Scientist: The target is the MmcQ/YjbR family DNA-binding protein from Actinomadura, possibly a single domain of it.
Target sequence: MGGLDDVRRTLLALPDTEEVPGRNGHTYFRTSGTIFTWVTEDERKAMVKAMRAEQSALVAEAPEIYEPGYSSGRFGWVVVHLAKVPADELAELLNEAWRLTHRPPRQR
Starting nanobody, numbered straight along the chain: QVQLVESGGGLVQAEGSLRLSCLVSGDVYSLANAGWYRQAPGKQREFVARIRRFGTTDYADSVRGRFTISKDNSKKTLYLQMGSLQPEDTAVYYCRLQRKGDYWGQGTQVTVSS

Here is the predicted structure of the unmutated complex.
Amino acid sequence: MGGLDDVRRTLLALPDTEEVPGRNGHTYFRTSGTIFTWVTEDERKAMVKAMRAEQSALVAEAPEIYEPGYSSGRFGWVVVHLAKVPADELAELLNEAWRLTHRPPRQR
Amino acid sequence: QVQLVESGGGLVQAEGSLRLSCLVSGDVYSLANAGWYRQAPGKQREFVARIRRFGTTDYADSVRGRFTISKDNSKKTLYLQMGSLQPEDTAVYYCRLQRKGDYWGQGTQVTVSS
């Protein structure tokens, strides 16, 4: 039904991931204490953490779906138009944002 | 436009190894949804292996554990490392890229002798 529901379903299935409300009405997701994705209040866009090279590639490949967001250091956030993005692409991007941010427990 | 060119095929003895390469040229920024298929004489083309944008892989049951798909985005190259080859692996191997369209290479022959 809505893009936010797709984001929730993907992200809340991941380890140590929680949804938090923001004071500006956005819906935030964090893992290991760090925000890595949020969805705008109107639920039309998601801001997704990515590597800068991937931010550039996505925007170049599909500018009707992806816009550049904030960039700092090795990261470049991607603005994703939720009504336009294929569901499997969105899931891949969300999983990668989590992987870039999550600090897994020590492996035995 | 996008072109895919396979290389690395040839004749190899059973239990041998080959590494296939697929060079992607044209207006391509990443190797998302890329894979290998094969077609043996008299058979339908079948899935062999796929690699997603961020490295998640999937394999046909018949090759799992013996073949490894990988890619190098900077070189625009997709790889298939084939080990423990058997005569049943004899086929033309095709690389495929699915991005805004569906692109196939011309194929490379792999022949495994007993």
């Amino acid at each position: 039904m809505g893009g936010l529901d797709d984001v929730r379903r993907t992200l809340l299935a991941l380890p140590d991931t929680e949804e938090v409300p923001g004071r500006n009405g956005h819906t935030y997701f964090r893992t290991s204490g760090t925000i890595f994705t949020w969805v705008t209040e109107d639920e039309r866009k998601a801001m997704v953490k990515a590597m800068r090279a991937e931010q550039s590639a996505l925007v170049a490949e599909a500018p009707e779906i992806y816009e550049p967001g904030y960039s700092s250091g090795r990261f470049g956030w991607v603005v994703v138009h939720l009504a336009k993005v294929p569901a499997d692409e969105l899931a891949e991007l969300l999983n990668e944002a989590w992987r870039l941010t999550h600090r897994p427990p020590r492996q035995r | 436009q996008v072109q895919l060119v396979e290389s690395g095929g040839g004749l190899v003895q059973a239990e041998g190894s080959l590494r296939l390469s697929c060079l992607v040229s044209g207006d391509v920024y990443s190797l998302a949804n890329a894979g290998w298929y094969r077609q043996a004489p008299g058979k339908q083309r079948e899935f062999v292996a796929r690699i997603r944008r961020f490295g998640t892989t999937d394999y046909a049951d018949s090759v799992r554990g013996r073949f490894t798909i990988s890619k190098d985005n900077s070189k625009k190259t997709l790889y298939l490392q084939m080990g423990s080859l058997q005569p049943e692996d004899t086929a033309v191997y095709y690389c495929r890229l699915q991005r805004k369209g569906d692109y196939w290479g011309q194929g490379t022959q792999v022949t495994v002798s007993s």
Every structure and every binding effect we discuss is computed by a model, and none of it is an experimental result. The starting nanobody is the first reference. If R53L and T56S were made together, both in CDR2, would you call the predicted result a stronger or weaker binder?

Colleague: Weaker, by prediction, so the reference stays as it is. In the reference, the binder's Arg53 packs against the target's Glu54 and Leu58 and forms salt bridges with Glu54 and Glu61. Thr56 has no lasting contact with the target. With both replacements in place, the model finds no placement it trusts for either residue. A likely reason is that leucine has no charge to pair with those two glutamates, though T56S came along too and its share is unknown.

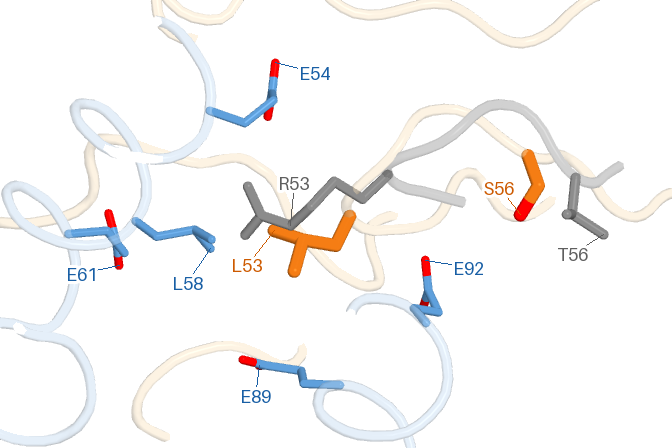
Close-up of R53L and T56S, with the old side chains in gray, the new ones in orange and the target's Glu54, Leu58, Glu61, Glu89 and Glu92 in blue. Here and below, any dashes link polar atoms that lie close in one sampled model; the discussion ignores those that don't recur across predictions.

Scientist: Next, S30T in CDR1 together with R52G in CDR2. Does this pair reduce the binder's predicted affinity for the target?

Colleague: No, the prediction leaves it about the same, and the reference is unchanged. Ser30 hydrogen-bonds to the target's Glu61 through both its backbone and its side chain, and Thr30 does the same, as expected when one hydroxyl residue replaces another. Arg52 packs on Glu92 and forms a salt bridge with it, whereas Gly52 only grazes it. Elsewhere, Arg53 gains a backbone hydrogen bond to Glu92, while Tyr29 loses its packing on Ala57. These gains and losses may roughly cancel.

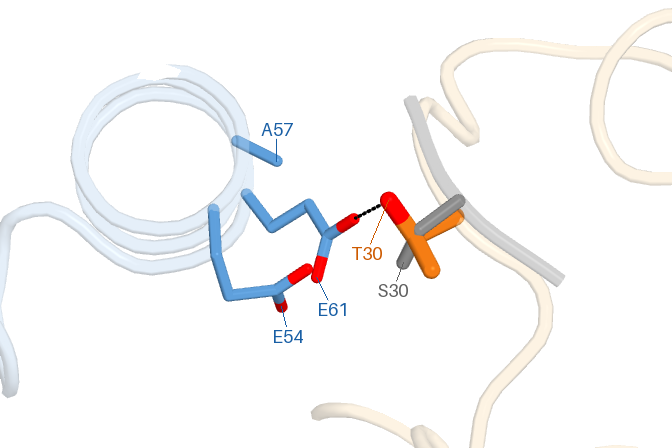
Close-up of S30T, with the target's Glu54, Ala57 and Glu61.

Scientist: Say whether Y29K, in CDR1, raises predicted binding.

Colleague: It doesn't; the model expects it to lower binding, and the reference stands. Tyr29 packs on the target's Ala57, Ala60 and Glu61. Lys29 has no position the model is sure of. A positive charge near Glu61 looks reasonable on paper, so charge alone is evidently not enough here. The contacts don't say more than that.

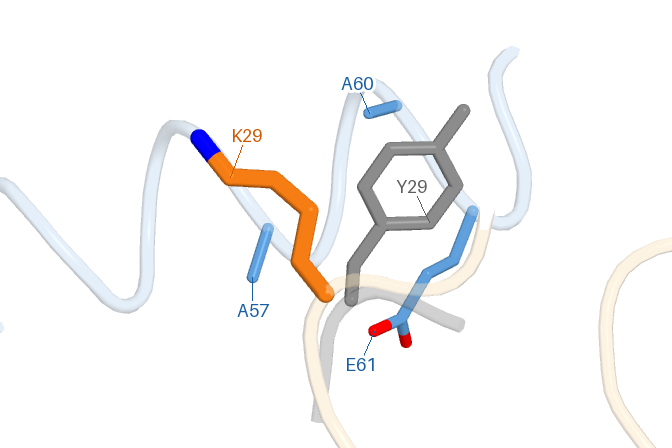
Close-up of Y29K, with the target's Ala57, Ala60 and Glu61.

Scientist: If K100I were made, in CDR3, would you call the predicted result a stronger or weaker binder?

Colleague: Neither; it is predicted to be comparable to the reference, which is kept. The side chain of Lys100 hydrogen-bonds to the backbone of the target's Glu61. Ile100 can't do that and has no steady contact of its own. In the same model, the binder's Arg99 gains a salt bridge with Glu89, which may make up for the lost bond.

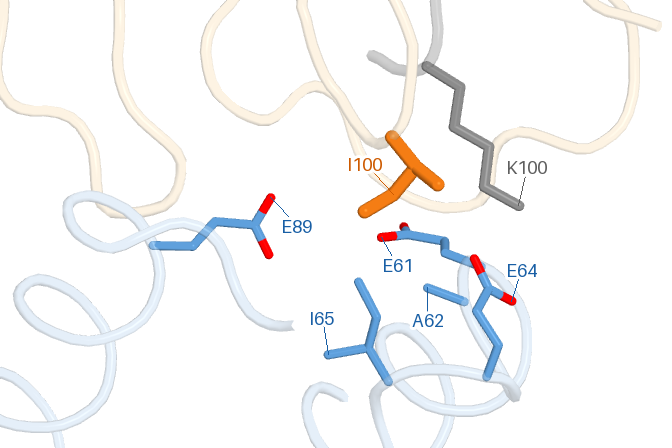
Close-up of K100I, with the target's Glu61, Ala62, Glu64, Ile65 and Glu89.

Scientist: Now S30T with K100L. Does this pair reduce the predicted affinity?

Colleague: No, it is predicted to raise it, and both replacements are carried forward. Thr30 keeps the backbone hydrogen bond to the target's Glu61 but not the side-chain one that Ser30 made. Leu100 barely meets Glu61, so the hydrogen bond from Lys100 is gone. Tyr29 gains a backbone hydrogen bond to Glu61, and Arg99 a salt bridge with Glu89. Against that, Arg52 loses its salt bridge with Glu92, and Arg53 loses its packing on Leu58 and its salt bridge with Glu61. That balance doesn't clearly explain the gain, and the pair can't be split into separate credits.

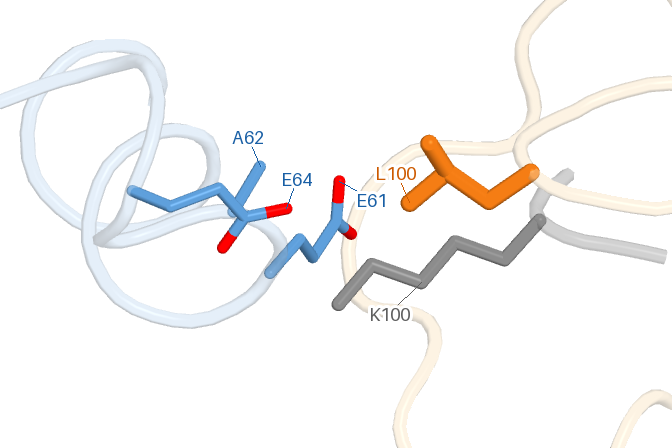
Close-up of K100L, with the target's Glu61, Ala62 and Glu64.

Scientist: The reference now has Thr30 and Leu100. Say whether R52S raises predicted binding.

Colleague: It doesn't; the prediction is a large drop, so the reference is retained. Arg52 now makes only slight contact with the target's Glu92, and Ser52 is left without a reliable placement. Losing so small a contact doesn't account for so large a fall, and the model offers no clearer reason.

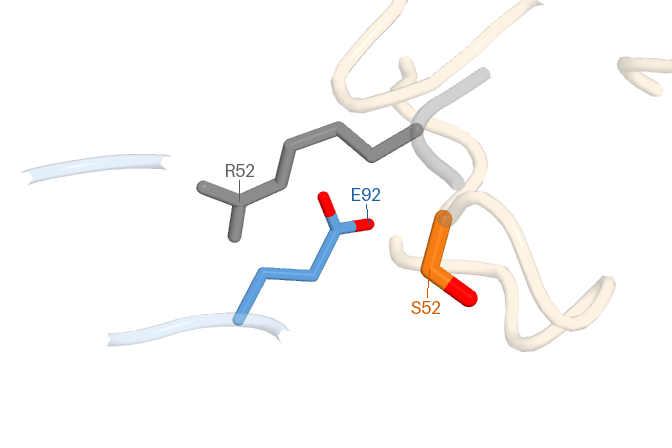
Close-up of R52S, with the target's Glu92.

Scientist: If R99I were made, in CDR3, would the predicted binder be stronger or weaker?

Colleague: Far weaker, according to the model, and the reference doesn't change. Arg99 packs on the target's Glu61 and Glu89 and forms salt bridges with both. Ile99 has no dependable pose. The probable reason is charge: isoleucine is greasy and neutral, and can't pair with either acid.

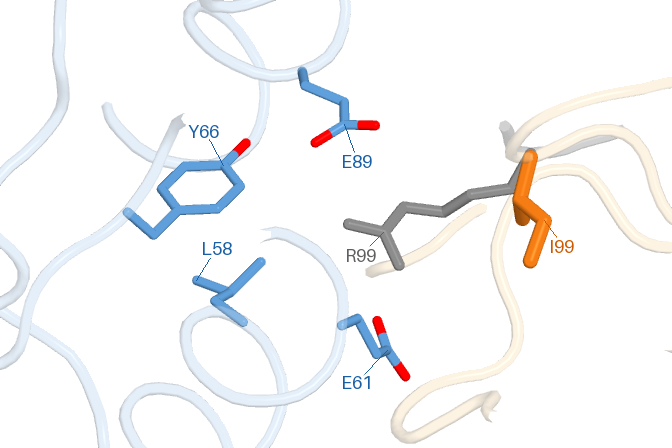
Close-up of R99I, with the variant laid onto the earlier design's pose and the target's Leu58, Glu61, Tyr66 and Glu89 shown.

Scientist: Back to position 52, with R52G on its own. Does it reduce the predicted affinity?

Colleague: No, it is predicted to raise it, and Gly52 joins the reference. Gly52 touches the target's Glu92 as lightly as Arg52 did, so little is lost there directly. Meanwhile the neighboring Arg53 regains its packing on Leu58 and its salt bridge with Glu61. Perhaps the smaller residue gives Arg53 more freedom, but that is an inference, and it doesn't explain why serine, also small, fares so badly.

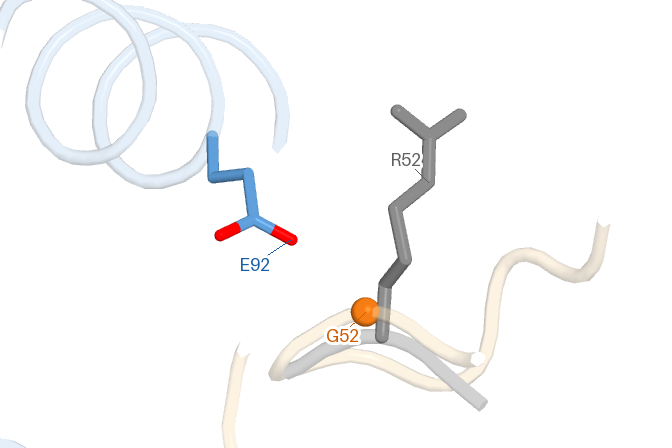
Close-up of R52G, with the target's Glu92.

Scientist: With Thr30, Gly52 and Leu100 in the reference, say whether Y29N and R99K together raise predicted binding.

Colleague: They don't; the pair is predicted to lower it severely, and the reference holds. Tyr29 packs on the target's Ala60 and Glu61 and has a backbone hydrogen bond to Glu61. Arg99 forms salt bridges with Glu61 and Glu89 and packs on Glu89. Neither Asn29 nor Lys99 is placed with any confidence. Two contact residues change at once, so this design can't say which is to blame.

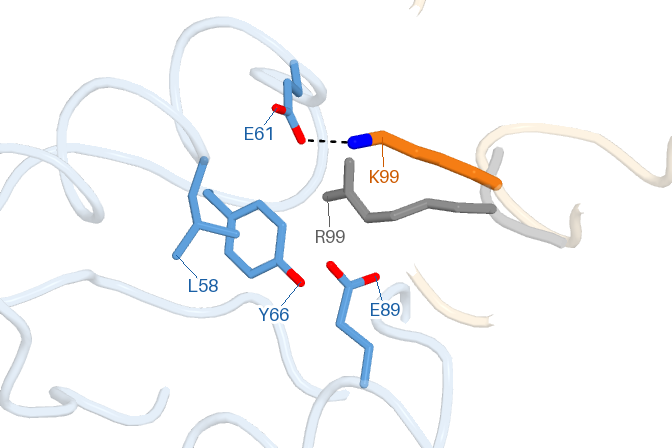
Close-up of R99K, with the target's Leu58, Glu61, Tyr66 and Glu89.

Scientist: Then take R99K alone, on the same reference. Is the predicted binder stronger or weaker?

Colleague: Far weaker, as modelled, so the reference is untouched. This replacement is enough by itself for a large predicted loss, while the effect of Y29N remains unknown. Lysine keeps the positive charge, yet the model can't settle it against Glu61 and Glu89. Arginine's broader charged group may be better suited to pairing with two acids at once.

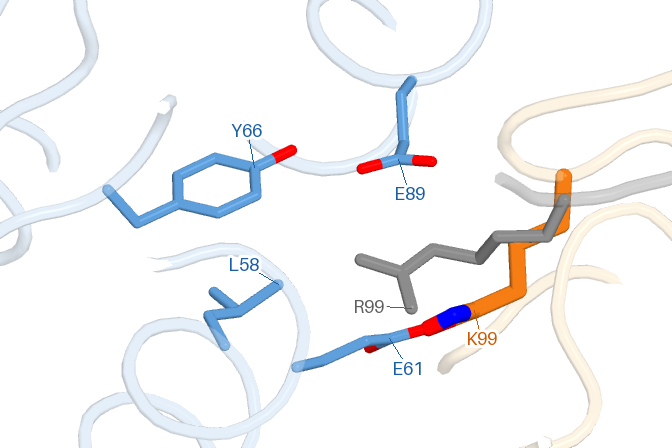
Close-up of R99K as a single replacement, with the target's Leu58, Glu61, Tyr66 and Glu89.

Scientist: Does Y29G reduce the predicted affinity?

Colleague: No, it is predicted to raise it, and Gly29 is carried forward. Tyr29's packing on the target's Ala60 and Glu61 disappears, as does its backbone hydrogen bond to Glu61. Gly29 hardly contacts Glu61 at all. The contacts alone would suggest a loss, so they don't explain this result. What it does suggest is that the aromatic ring isn't needed here.

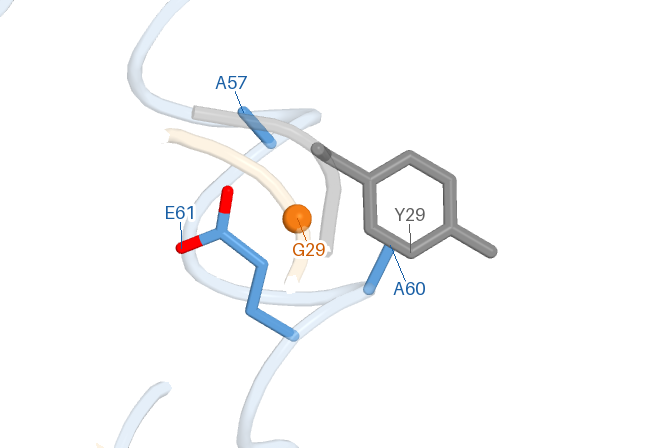
Close-up of Y29G, with the target's Ala57, Ala60 and Glu61.

Scientist: The reference now has Gly29, Thr30, Gly52 and Leu100. Say whether G29S with R53H raises predicted binding.

Colleague: It doesn't; the model puts the pair far below the reference, which remains. Gly29 has little contact to lose. Arg53 has much more: packing on the target's Glu54 and Leu58, salt bridges with Glu54 and Glu61, and a backbone hydrogen bond to Glu92. Neither Ser29 nor His53 gets a trustworthy position. Histidine is shorter than arginine and mostly uncharged at neutral pH, which may matter, but the two replacements aren't separated here.

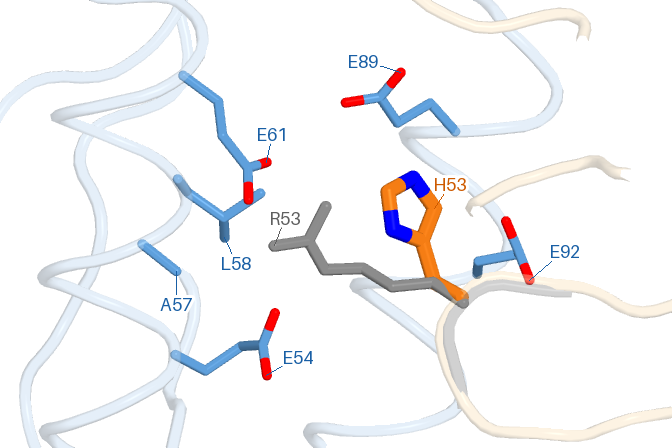
Close-up of R53H, with the variant laid onto the earlier design's pose and the target's Glu54, Ala57, Leu58, Glu61, Glu89 and Glu92 shown.

Scientist: If R99D were made, would the predicted binder be stronger or weaker?

Colleague: Far weaker, the model predicts, and the reference stays put. The binder's Arg99 pairs with the target's Glu61 and Glu89. Asp99 reverses the charge, and the nanobody is modelled in a different pose. There, Asp99 forms a salt bridge with the target's own Arg99 but also lies near Glu96, which has the same charge. Repulsion between an acid and this glutamate-rich surface is the likely cause.

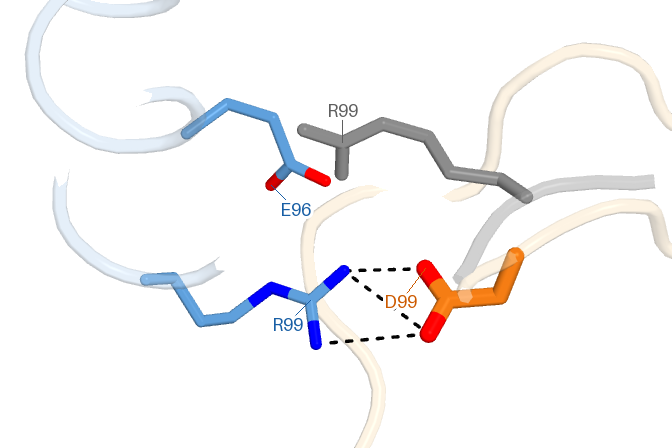
Close-up of R99D, with the old binder laid onto the new pose and the target's Glu96 and Arg99 shown.

Scientist: Does T30S, which puts the original serine back, reduce the predicted affinity?

Colleague: Yes, it is predicted to reduce it greatly, so Thr30 is kept. Thr30 hydrogen-bonds to the target's Glu61 through both backbone and side chain. Ser30 made the same bonds in the starting design, but in this reference the model can't place it confidently. Serine lacks only threonine's methyl group, so that group may matter in this setting, though no contact shows how.

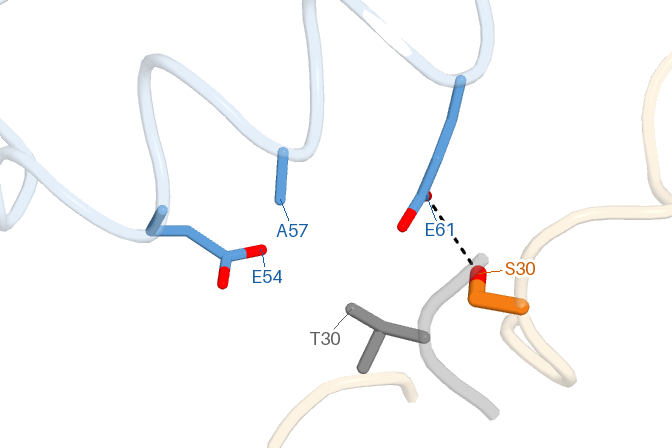
Close-up of T30S, with the target's Glu54, Ala57 and Glu61.

Scientist: Say whether R53G, this time with nothing else changed, raises predicted binding.

Colleague: It doesn't; a large loss is predicted, and the reference keeps Arg53. Glycine has no side chain to pack on the target's Glu54 and Leu58 or to pair with Glu54 and Glu61, and Gly53 has no confident placement. The loss of those charged contacts is the natural explanation.

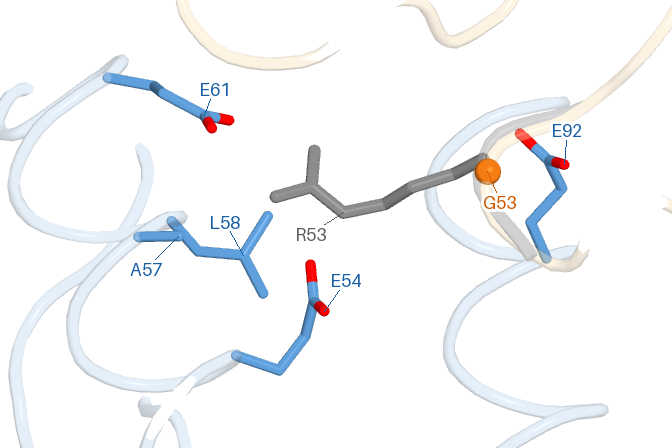
Close-up of R53G, with the variant laid onto the earlier design's pose and the target's Glu54, Ala57, Leu58, Glu61 and Glu92 shown.

Scientist: Last, G52K. Would the predicted binder be stronger or weaker?

Colleague: Far weaker, in the model's estimate, and the reference is unchanged. Gly52 just brushes the target's Glu92. Lys52 could in principle pair with that acid, but the modelled pose shifts and the lysine finds no lasting contact. Its bulk may be hard to accommodate; clearly, adding positive charge isn't enough.

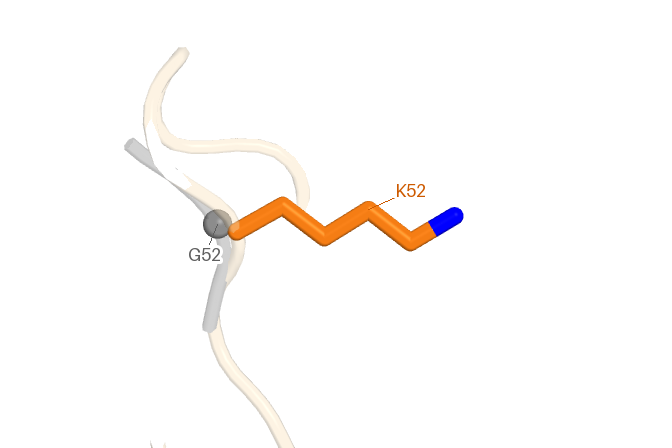
Close-up of G52K, with the old binder laid onto the new pose and no target residue close enough to be drawn.

Scientist: Which design is the overall best, then?

Colleague: The one with Y29G, S30T, R52G and K100L. It is predicted to be far better than the start, and its modelled interface is held with moderate confidence.
Final design: QVQLVESGGGLVQAEGSLRLSCLVSGDVGTLANAGWYRQAPGKQREFVARIGRFGTTDYADSVRGRFTISKDNSKKTLYLQMGSLQPEDTAVYYCRLQRLGDYWGQGTQVTVSS

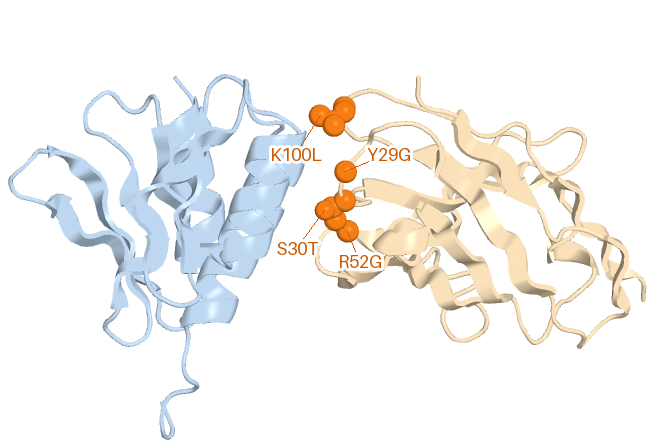
The whole final complex, with the target in pale blue, the binder in pale orange and the side chains that differ from the start as orange spheres.

Scientist: What does this target want from a binder?

Colleague: The modelled site is a helical surface rich in glutamate, and the predictions favor a few well-placed arginines over positive charge everywhere. Arg99 in CDR3 pairs with the target's Glu61 and Glu89. Isoleucine, lysine and aspartate are all predicted to be far worse there, so keep arginine and above all avoid an acid.

Arg53 in CDR2 pairs with Glu54 and Glu61. Glycine alone is predicted to be costly, and leucine and histidine also do badly, though each came with a second replacement. Beside it, Phe54 packs on Glu54, Glu92, Leu93 and Glu96. It was never varied, so keeping that aromatic is a cautious choice, not a tested one.

At position 30, the predictions favor threonine, which hydrogen-bonds to Glu61. Going back to serine is costly in the final setting, although serine was workable in the starting one.

Position 52 favors glycine; serine and lysine both fare far worse. Position 29 also favors glycine over tyrosine, and lysine did worse than tyrosine there. Asparagine and serine at 29 were tried only alongside changes to key arginines, so they remain open.

Position 100 doesn't need its lysine. Isoleucine is predicted to be comparable, and leucine is part of an improved pair, with its own share unknown.